Client: The target is a UPF0033 domain-containing protein from Sulfolobaceae: MKVIKADGVCPMVVMDVFKEWNSLSEGQQEEILISTDWEAAALELEKWCKETGNEYEGYNKEGDRFNVKIRLVKKQLI

The starting binder is a nanobody: DVQLVESGGGLVQAGGSLRLSCAASGFISGFAIDYWGRQAPGKGREWVSGIIVSDGTTAYASSVKGRFTISRDNAKNTLYLQMNNLKPEDTALYYCARFLARGGVALQYWGQGTQVTVSS

Predicted starting complex, target first:
Amino acid sequence: MKVIKADGVCPMVVMDVFKEWNSLSEGQQEEILISTDWEAAALELEKWCKETGNEYEGYNKEGDRFNVKIRLVKKQLI
Amino acid sequence: DVQLVESGGGLVQAGGSLRLSCAASGFISGFAIDYWGRQAPGKGREWVSGIIVSDGTTAYASSVKGRFTISRDNAKNTLYLQMNNLKPEDTALYYCARFLARGGVALQYWGQGTQVTVSS
């Protein structure tokens, strides 16, 4: 499971997750863990998953970091 | 449909500058990221820089940070890439792209690309 260490503020965390999604081939899925300092980023990623059709699996806190688990889904396009 | 058309590529000597433009047609409705990628001969695609359309947040690949600047003119629906201090390893086909997401559907649109060649 790939771990993305996201050190930026909320919009930068979303950009980091998008870059990983963009690296996938059509029809691929990948489960990732996003490590962030910001609980707000964990919540914003849930919204992003809903908007994009990716799967939000939740988050937990370890020390001062939030670990967000997401299944990235790159559906085939026309 | 969204159409993306790049321009501004060409041949330039190392240390030089180029400014790429990407004219986009179509509406932005929902979450959007406009971005530049590049593909050098014999290599895979490399993400170069992106901008979140709604708030202007930018990001850069480490290989271009400090040398390239992404910007967007919202009124003209046009994406730019200012490339300074160009190096031979920047030689690639540069393409713009748009990621659109709304209502659980993600769509990508691609331009055909513009060639940038940096001679030593």

Where do they meet?

Consultant: Mostly on two helical stretches of the target, one running from Pro11 to Asn22 and the other from Trp48 to Thr52. Every structure and every effect on binding here is a computed prediction, not a measurement. Numbering is sequential along each chain, with no antibody scheme.

In the binder's CDR1, Phe31, Ile33 and Tyr35 cover target Val14, Met15, Phe18 and Trp48. In CDR2, Ile52, Thr57 and Ala59 meet target Pro11, Met12 and Met15, while framework Trp47 rests against target Lys19. CDR3 sets Phe99 against target Phe18, Trp21 and Thr52, and its backbone hydrogen-bonds to target Glu51. Binder Tyr35 and Gln108 both hydrogen-bond to target Asn22.

Client: Call the best design so far the parent. Does the F99L/G104A/L107F variant outperform it at binding?

Consultant: No, it is predicted to underperform badly. In the parent, Phe99 lies against target Phe18, Trp21 and Thr52, Gly104 bonds to the backbone of target Glu51, and Leu107 grazes target Leu77. The variant has no reliable binding pose. Losing the aromatic ring or the flexible glycine could be responsible, but their effects cannot be separated.

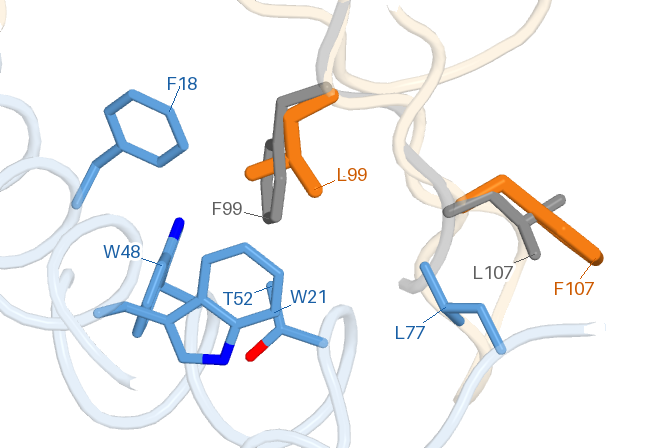
F99L and L107F overlaid on the parent's pose, with old side chains gray, new ones orange, and target Phe18, Trp21, Trp48, Thr52 and Leu77 blue. In every panel, a dashed line is a polar contact in that particular model; only those that persist from model to model count as bonds in the text.

Client: If the parent acquires R102S/G103N/V105I, which direction does binding move?

Consultant: Upward, by the prediction, so this becomes the parent. Binder Ser102 keeps the backbone hydrogen bond that arginine makes to target Glu51, suggesting that the long, charged side chain is dispensable. Binder positions 103 and 105 give up their bonds to that residue, with Asn103 only brushing target Lys50 and Glu51, and Ile105 target Glu51 and Thr52. These contacts do not explain the gain, and no single mutation can claim it.

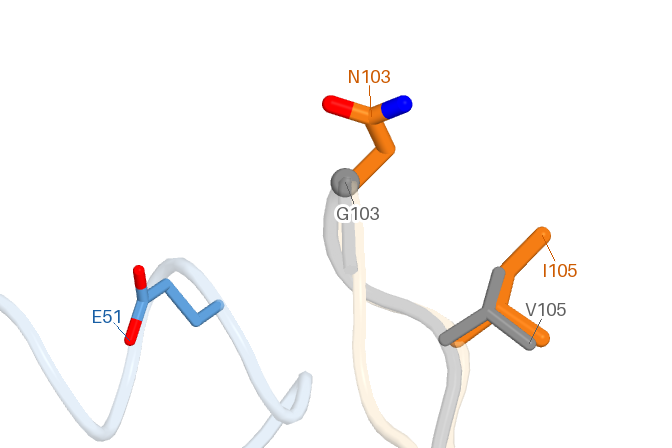
V105I and G103N beside target Glu51.

Client: Does the T57L variant bind the target more tightly than this new parent?

Consultant: No, predicted binding is weaker. Leucine at this CDR2 position contacts target Pro11 and Met12 just as threonine does, and binder Asp55 even gains contact with that proline. The contacts leave the loss unexplained, though the site may prefer a smaller, partly polar side chain.

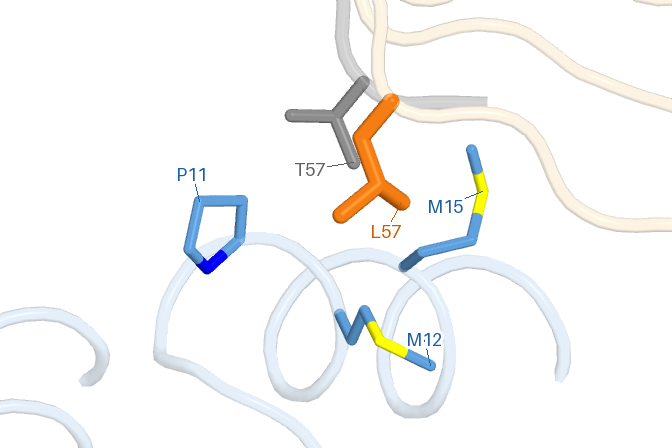
T57L with target Pro11, Met12 and Met15.

Client: Quick check on I52V: gain, loss, or wash?

Consultant: A large predicted loss. Binder Ile52 fits against target Pro11 and Met15, and with valine no dependable complex emerges. Valine is also branched and nonpolar but is one carbon smaller, so isoleucine's extra reach may be needed to fill this hydrophobic patch.

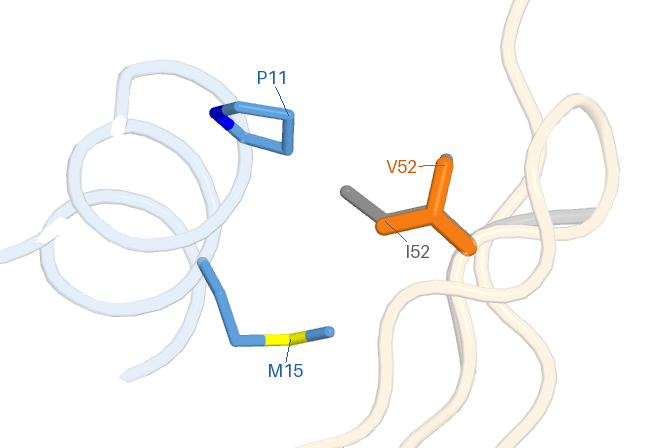
I52V next to target Pro11 and Met15.

Client: Does G104R weaken or strengthen the association?

Consultant: It is expected to weaken it severely. The parent's Gly104, in CDR3, makes backbone hydrogen bonds with target Lys50 and Glu51, whereas the arginine variant cannot be placed with confidence. A nearby glutamate might seem to invite a positive charge, but these bonds are between main chains and probably depend on a loop shape that glycine adopts easily.

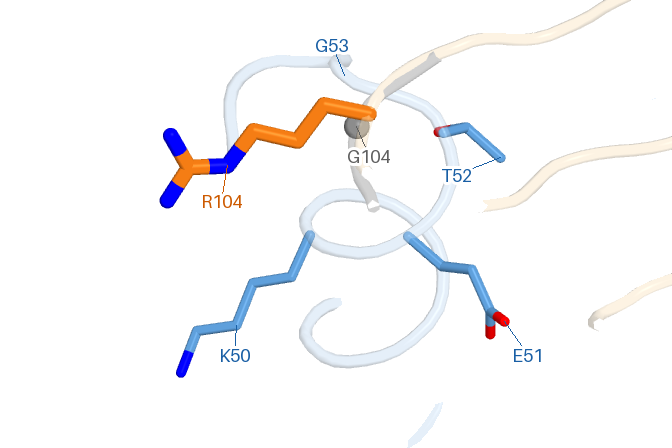
G104R with target Lys50, Glu51, Thr52 and Gly53.

Client: Does A101T outperform the parent?

Consultant: No, it is predicted to fall far short. Binder Ala101, also in CDR3, sits against target Thr52, and threonine leaves the binding mode uncertain. Threonine branches right beside the backbone, so it may crowd a spot where the loop passes close to the helix.

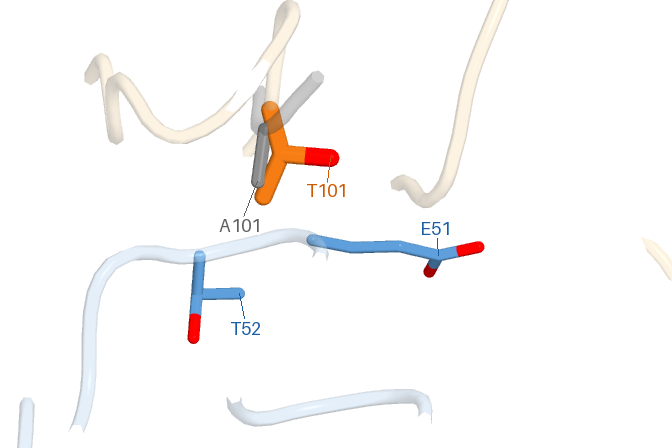
A101T beside target Glu51 and Thr52.

Client: Suppose the parent takes on D55I/T58W/A101N. Which way does binding go?

Consultant: Sharply downward, in the prediction. In the parent, Asp55 and Thr58 only skim target Pro11 and Met12, respectively, while Ala101 rests on target Thr52. The variant finds no convincing pose. Crowding at binder position 101 would fit the A101T result, but either CDR2 mutation could contribute too.

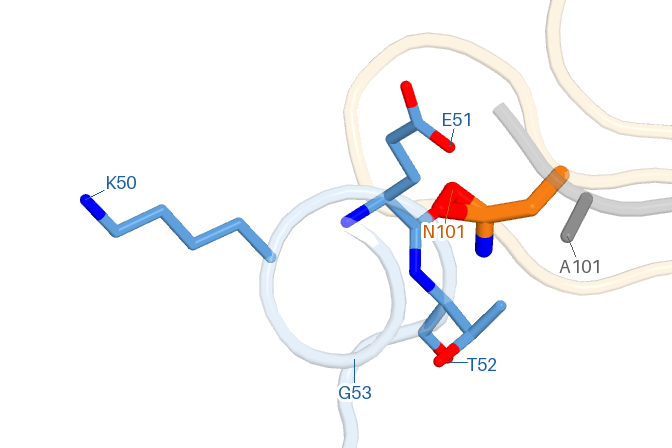
A101N near target Lys50, Glu51, Thr52 and Gly53.

Client: Does F31Y bind more tightly than the parent?

Consultant: No, its modelled binding is weaker. Phe31 in CDR1 spans target Val14 and Trp48, and tyrosine retains only the tryptophan contact. The added hydroxyl may be unwelcome on this nonpolar surface and shift the ring away from the valine.

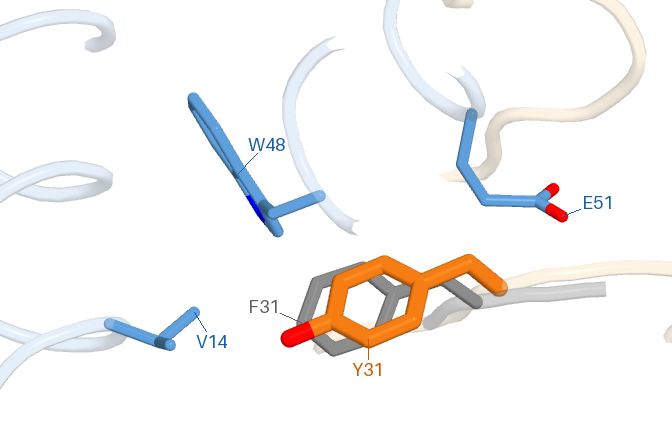
F31Y with target Val14, Trp48 and Glu51.

Client: And Y35F/A59W/Q108L: gain, loss, or wash?

Consultant: A heavy computed loss. Binder Tyr35 and Gln108 both hydrogen-bond to target Asn22, which neither replacement side chain can do. Tryptophan also puts a large ring where binder Ala59 meets target Met15. No trustworthy pose remains, and lost polar bonds and crowding are both plausible causes.

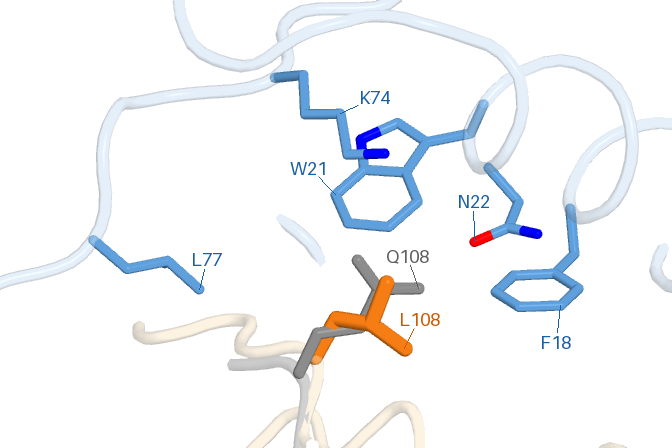
Q108L overlaid on the parent's pose, near target Phe18, Trp21 and Asn22.

Client: Does I33S/G50I/F99Y strengthen or weaken the association?

Consultant: It weakens it greatly, according to the prediction. In the parent, Ile33 covers target Met15 and Phe18, Gly50 just reaches target Met15, and Phe99 lies on target Phe18, Trp21 and Thr52. The variant's placement is unresolved. Serine removes nonpolar surface, isoleucine adds bulk and tyrosine adds a hydroxyl, any of which might disturb the hydrophobic center.

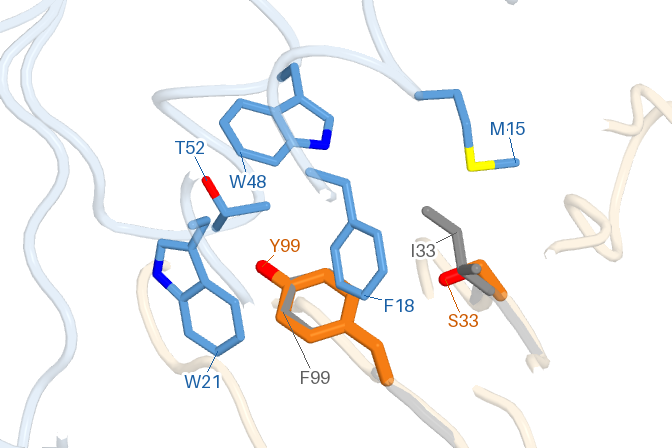
F99Y and I33S on the parent's pose, with target Met15, Phe18, Trp21, Trp48 and Thr52.

Client: Does Y35F/A59V/F99G do better than the parent?

Consultant: No, it is predicted to do far worse, with no settled pose. Phenylalanine lacks the hydroxyl that binder Tyr35 offers target Asn22, and valine enlarges the residue facing target Met15. Glycine strips away the whole ring of binder Phe99, which probably leaves a hole beside target Phe18 and Trp21, although this variant isolates none of the changes.

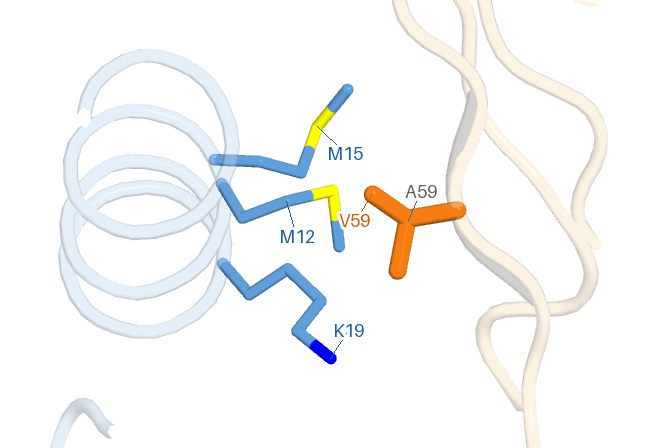
A59V on the parent's pose, beside target Met12, Met15 and Lys19.

Client: If the parent acquires only A59I, where does binding move?

Consultant: Far downward, as modelled. Isoleucine still contacts target Met15, as alanine does, but binder Tyr35 loses its packing against target Asn22. I infer that extra bulk in CDR2 nudges the binder out of alignment. That could also contribute to the losses in the variants carrying A59W and A59V.

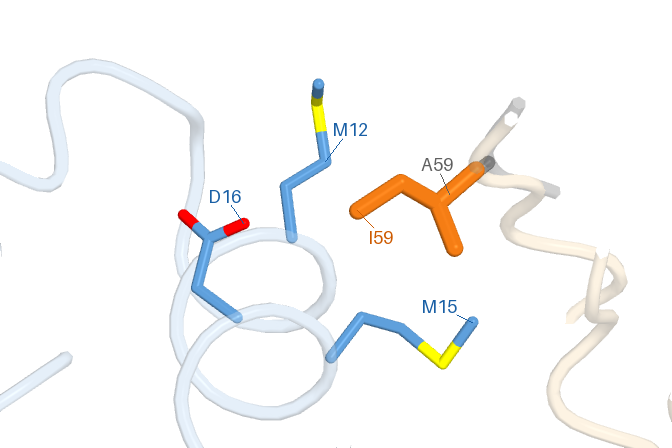
A59I with target Met12, Met15 and Asp16.

Client: Does G104D hold the target more tightly than the parent does?

Consultant: No, its predicted binding is much weaker. Binder Gly104 bonds to the backbone of target Lys50 and Glu51, while aspartate bonds to that of target Gly53 instead. Charge repulsion is possible, but arginine also fares badly here, so a need for glycine's small size or flexibility better explains both results.

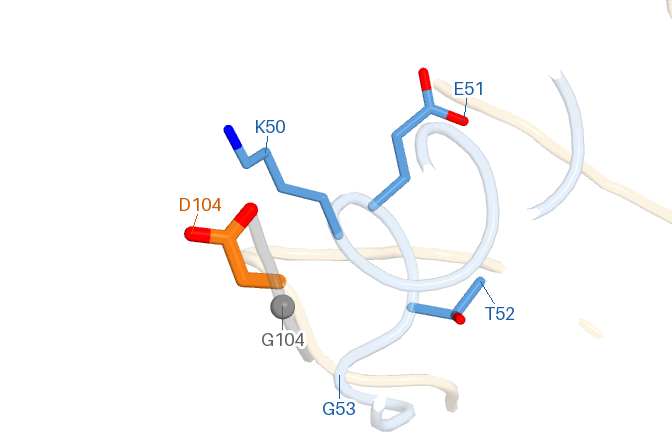
G104D alongside target Lys50, Glu51, Thr52 and Gly53.

Client: Is A101G a gain, a loss, or a wash?

Consultant: A predicted gain, and it is carried forward. Without its methyl group, binder position 101 goes from resting on target Thr52 to lightly touching it and Glu51. Meanwhile, binder Phe99 gains contact with target Trp48, and binder Ala106 with target Thr52. Giving up a local contact seems to let the rest of CDR3 settle closer, which fits the poor results with larger residues here.

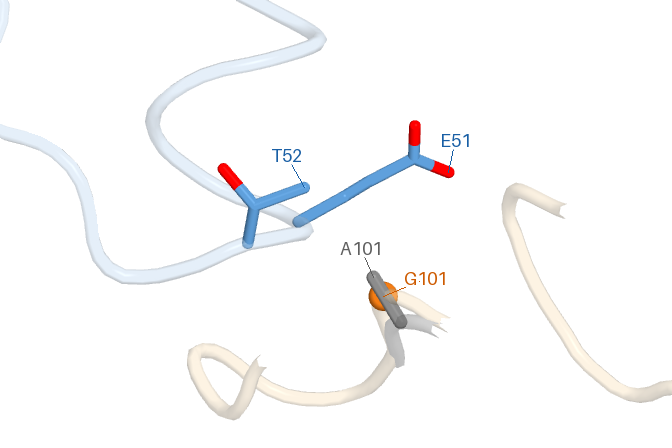
A101G next to target Glu51 and Thr52.

Client: Does D55G/T57I/G101A weaken or strengthen that parent's association with the target?

Consultant: It weakens it markedly in the prediction. Binder position 55 loses its faint contact with target Pro11, while Ile57 keeps threonine's contacts with target Pro11 and Met12. Binder Ala101 returns to target Thr52, and the contacts just gained by binder Phe99 and Ala106 disappear. That supports the crowding explanation, though the CDR2 mutations may share the blame.

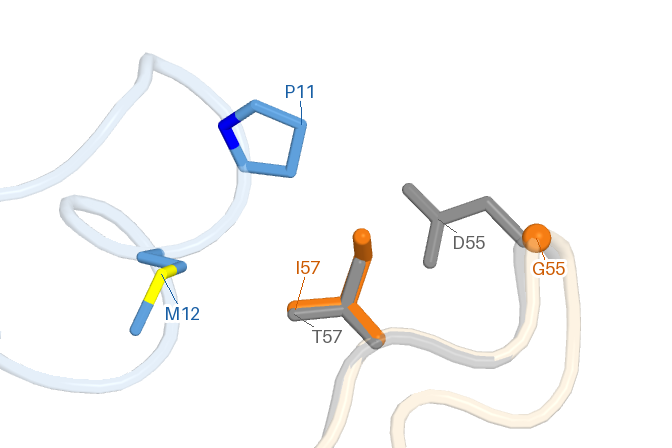
T57I and D55G with target Pro11 and Met12.

Client: Does the A32S variant outperform the parent?

Consultant: No, it is expected to underperform. Neither alanine nor serine at this CDR1 position touches the target consistently, so the contacts offer no explanation. An indirect effect on the neighboring binder residues Phe31 and Ile33 is conceivable.

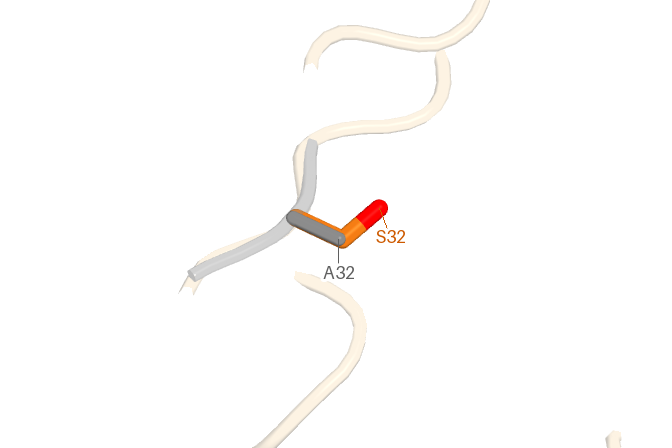
A32S, with no target residue close enough to be drawn.

Client: Imagine the parent with G50Y. Which direction does binding take?

Consultant: The prediction points steeply downward. Gly50 in CDR2 makes only glancing contact with target Met15, and the tyrosine variant has no well-defined docking position. Light contact need not mean spare room, and this glycine may leave space that the methionine needs.

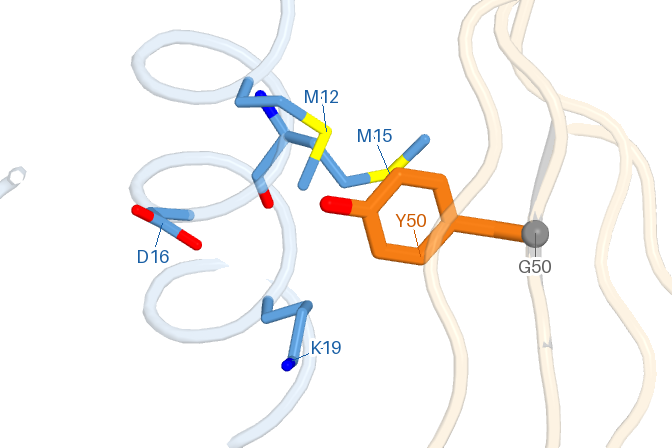
G50Y overlaid on the parent's pose, with target Met12, Met15, Asp16 and Lys19.

Client: Does T57N bind more tightly than the parent?

Consultant: No, computed binding is weaker. Binder Thr57 contacts target Pro11 and Met12, while asparagine keeps only the proline. Since leucine also loses, as does a combination containing isoleucine, threonine's compact shape together with its hydroxyl may matter more than polarity or hydrophobicity alone.

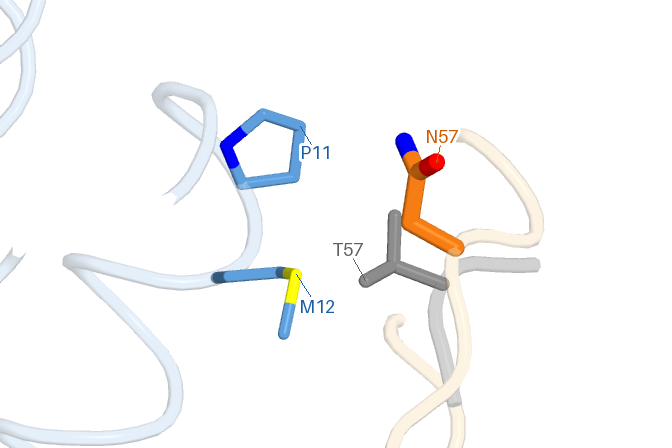
T57N beside target Pro11 and Met12.

Client: Quick check on Y35W: gain, loss, or wash?

Consultant: A gain in predicted binding, so it joins the parent. Tyr35 in CDR1 contacts target Phe18 and hydrogen-bonds to target Asn22. Tryptophan keeps the aromatic contact and lies against the asparagine without that bond, while binder Gln108 loses its packing against target Trp21. The broader ring seems to cover the helix well enough to outweigh both losses.

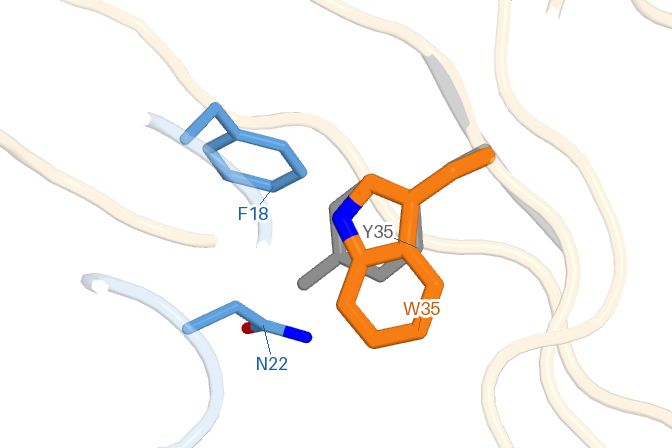
Y35W with target Phe18 and Asn22.

Client: Which design is best overall?

Consultant: The one carrying Y35W/A101G/R102S/G103N/V105I: DVQLVESGGGLVQAGGSLRLSCAASGFISGFAIDWWGRQAPGKGREWVSGIIVSDGTTAYASSVKGRFTISRDNAKNTLYLQMNNLKPEDTALYYCARFLGSNGIALQYWGQGTQVTVSS

It is predicted to bind far better than the starting nanobody, and its interface is modelled with confidence.

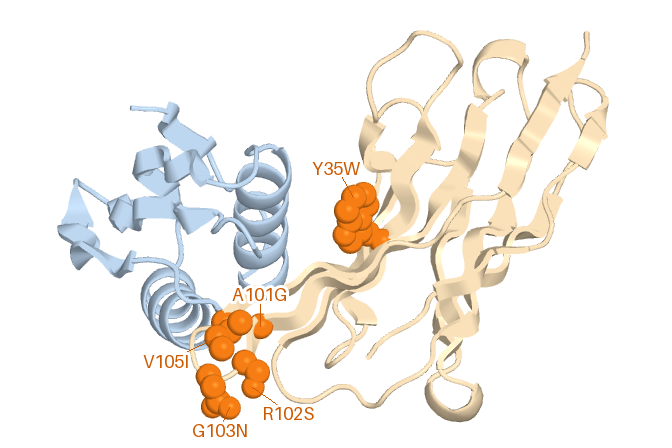
The whole final complex, with the target pale blue, the binder pale orange, and side chains that differ from the start as orange spheres.

Client: So what does this target want from a binder?

Consultant: The predictions favor closely fitted nonpolar side chains over its helices. Among the binder's aromatics, that means Phe31 on target Val14 and Trp48, Trp35 on target Phe18 and Asn22, and Phe99 on target Phe18, Trp21, Trp48 and Thr52. Binder Ile33 and Ile52 flank target Met15, and binder Thr57 suits target Pro11 and Met12. Binder Gln108 supplies a hydrogen bond to target Asn22. The case for binder Ile33, Phe99 and Gln108 is less direct, since none is mutated alone.

They also favor a CDR3 that can bring its backbone close enough to hydrogen-bond with target Lys50, Glu51 and Thr52, with glycine at binder positions 101 and 104. On the binder, they argue against adding bulk at those glycines or at Gly50 and Ala59, shortening Ile52, replacing Thr57, or adding a hydroxyl to Phe31 or Ala32.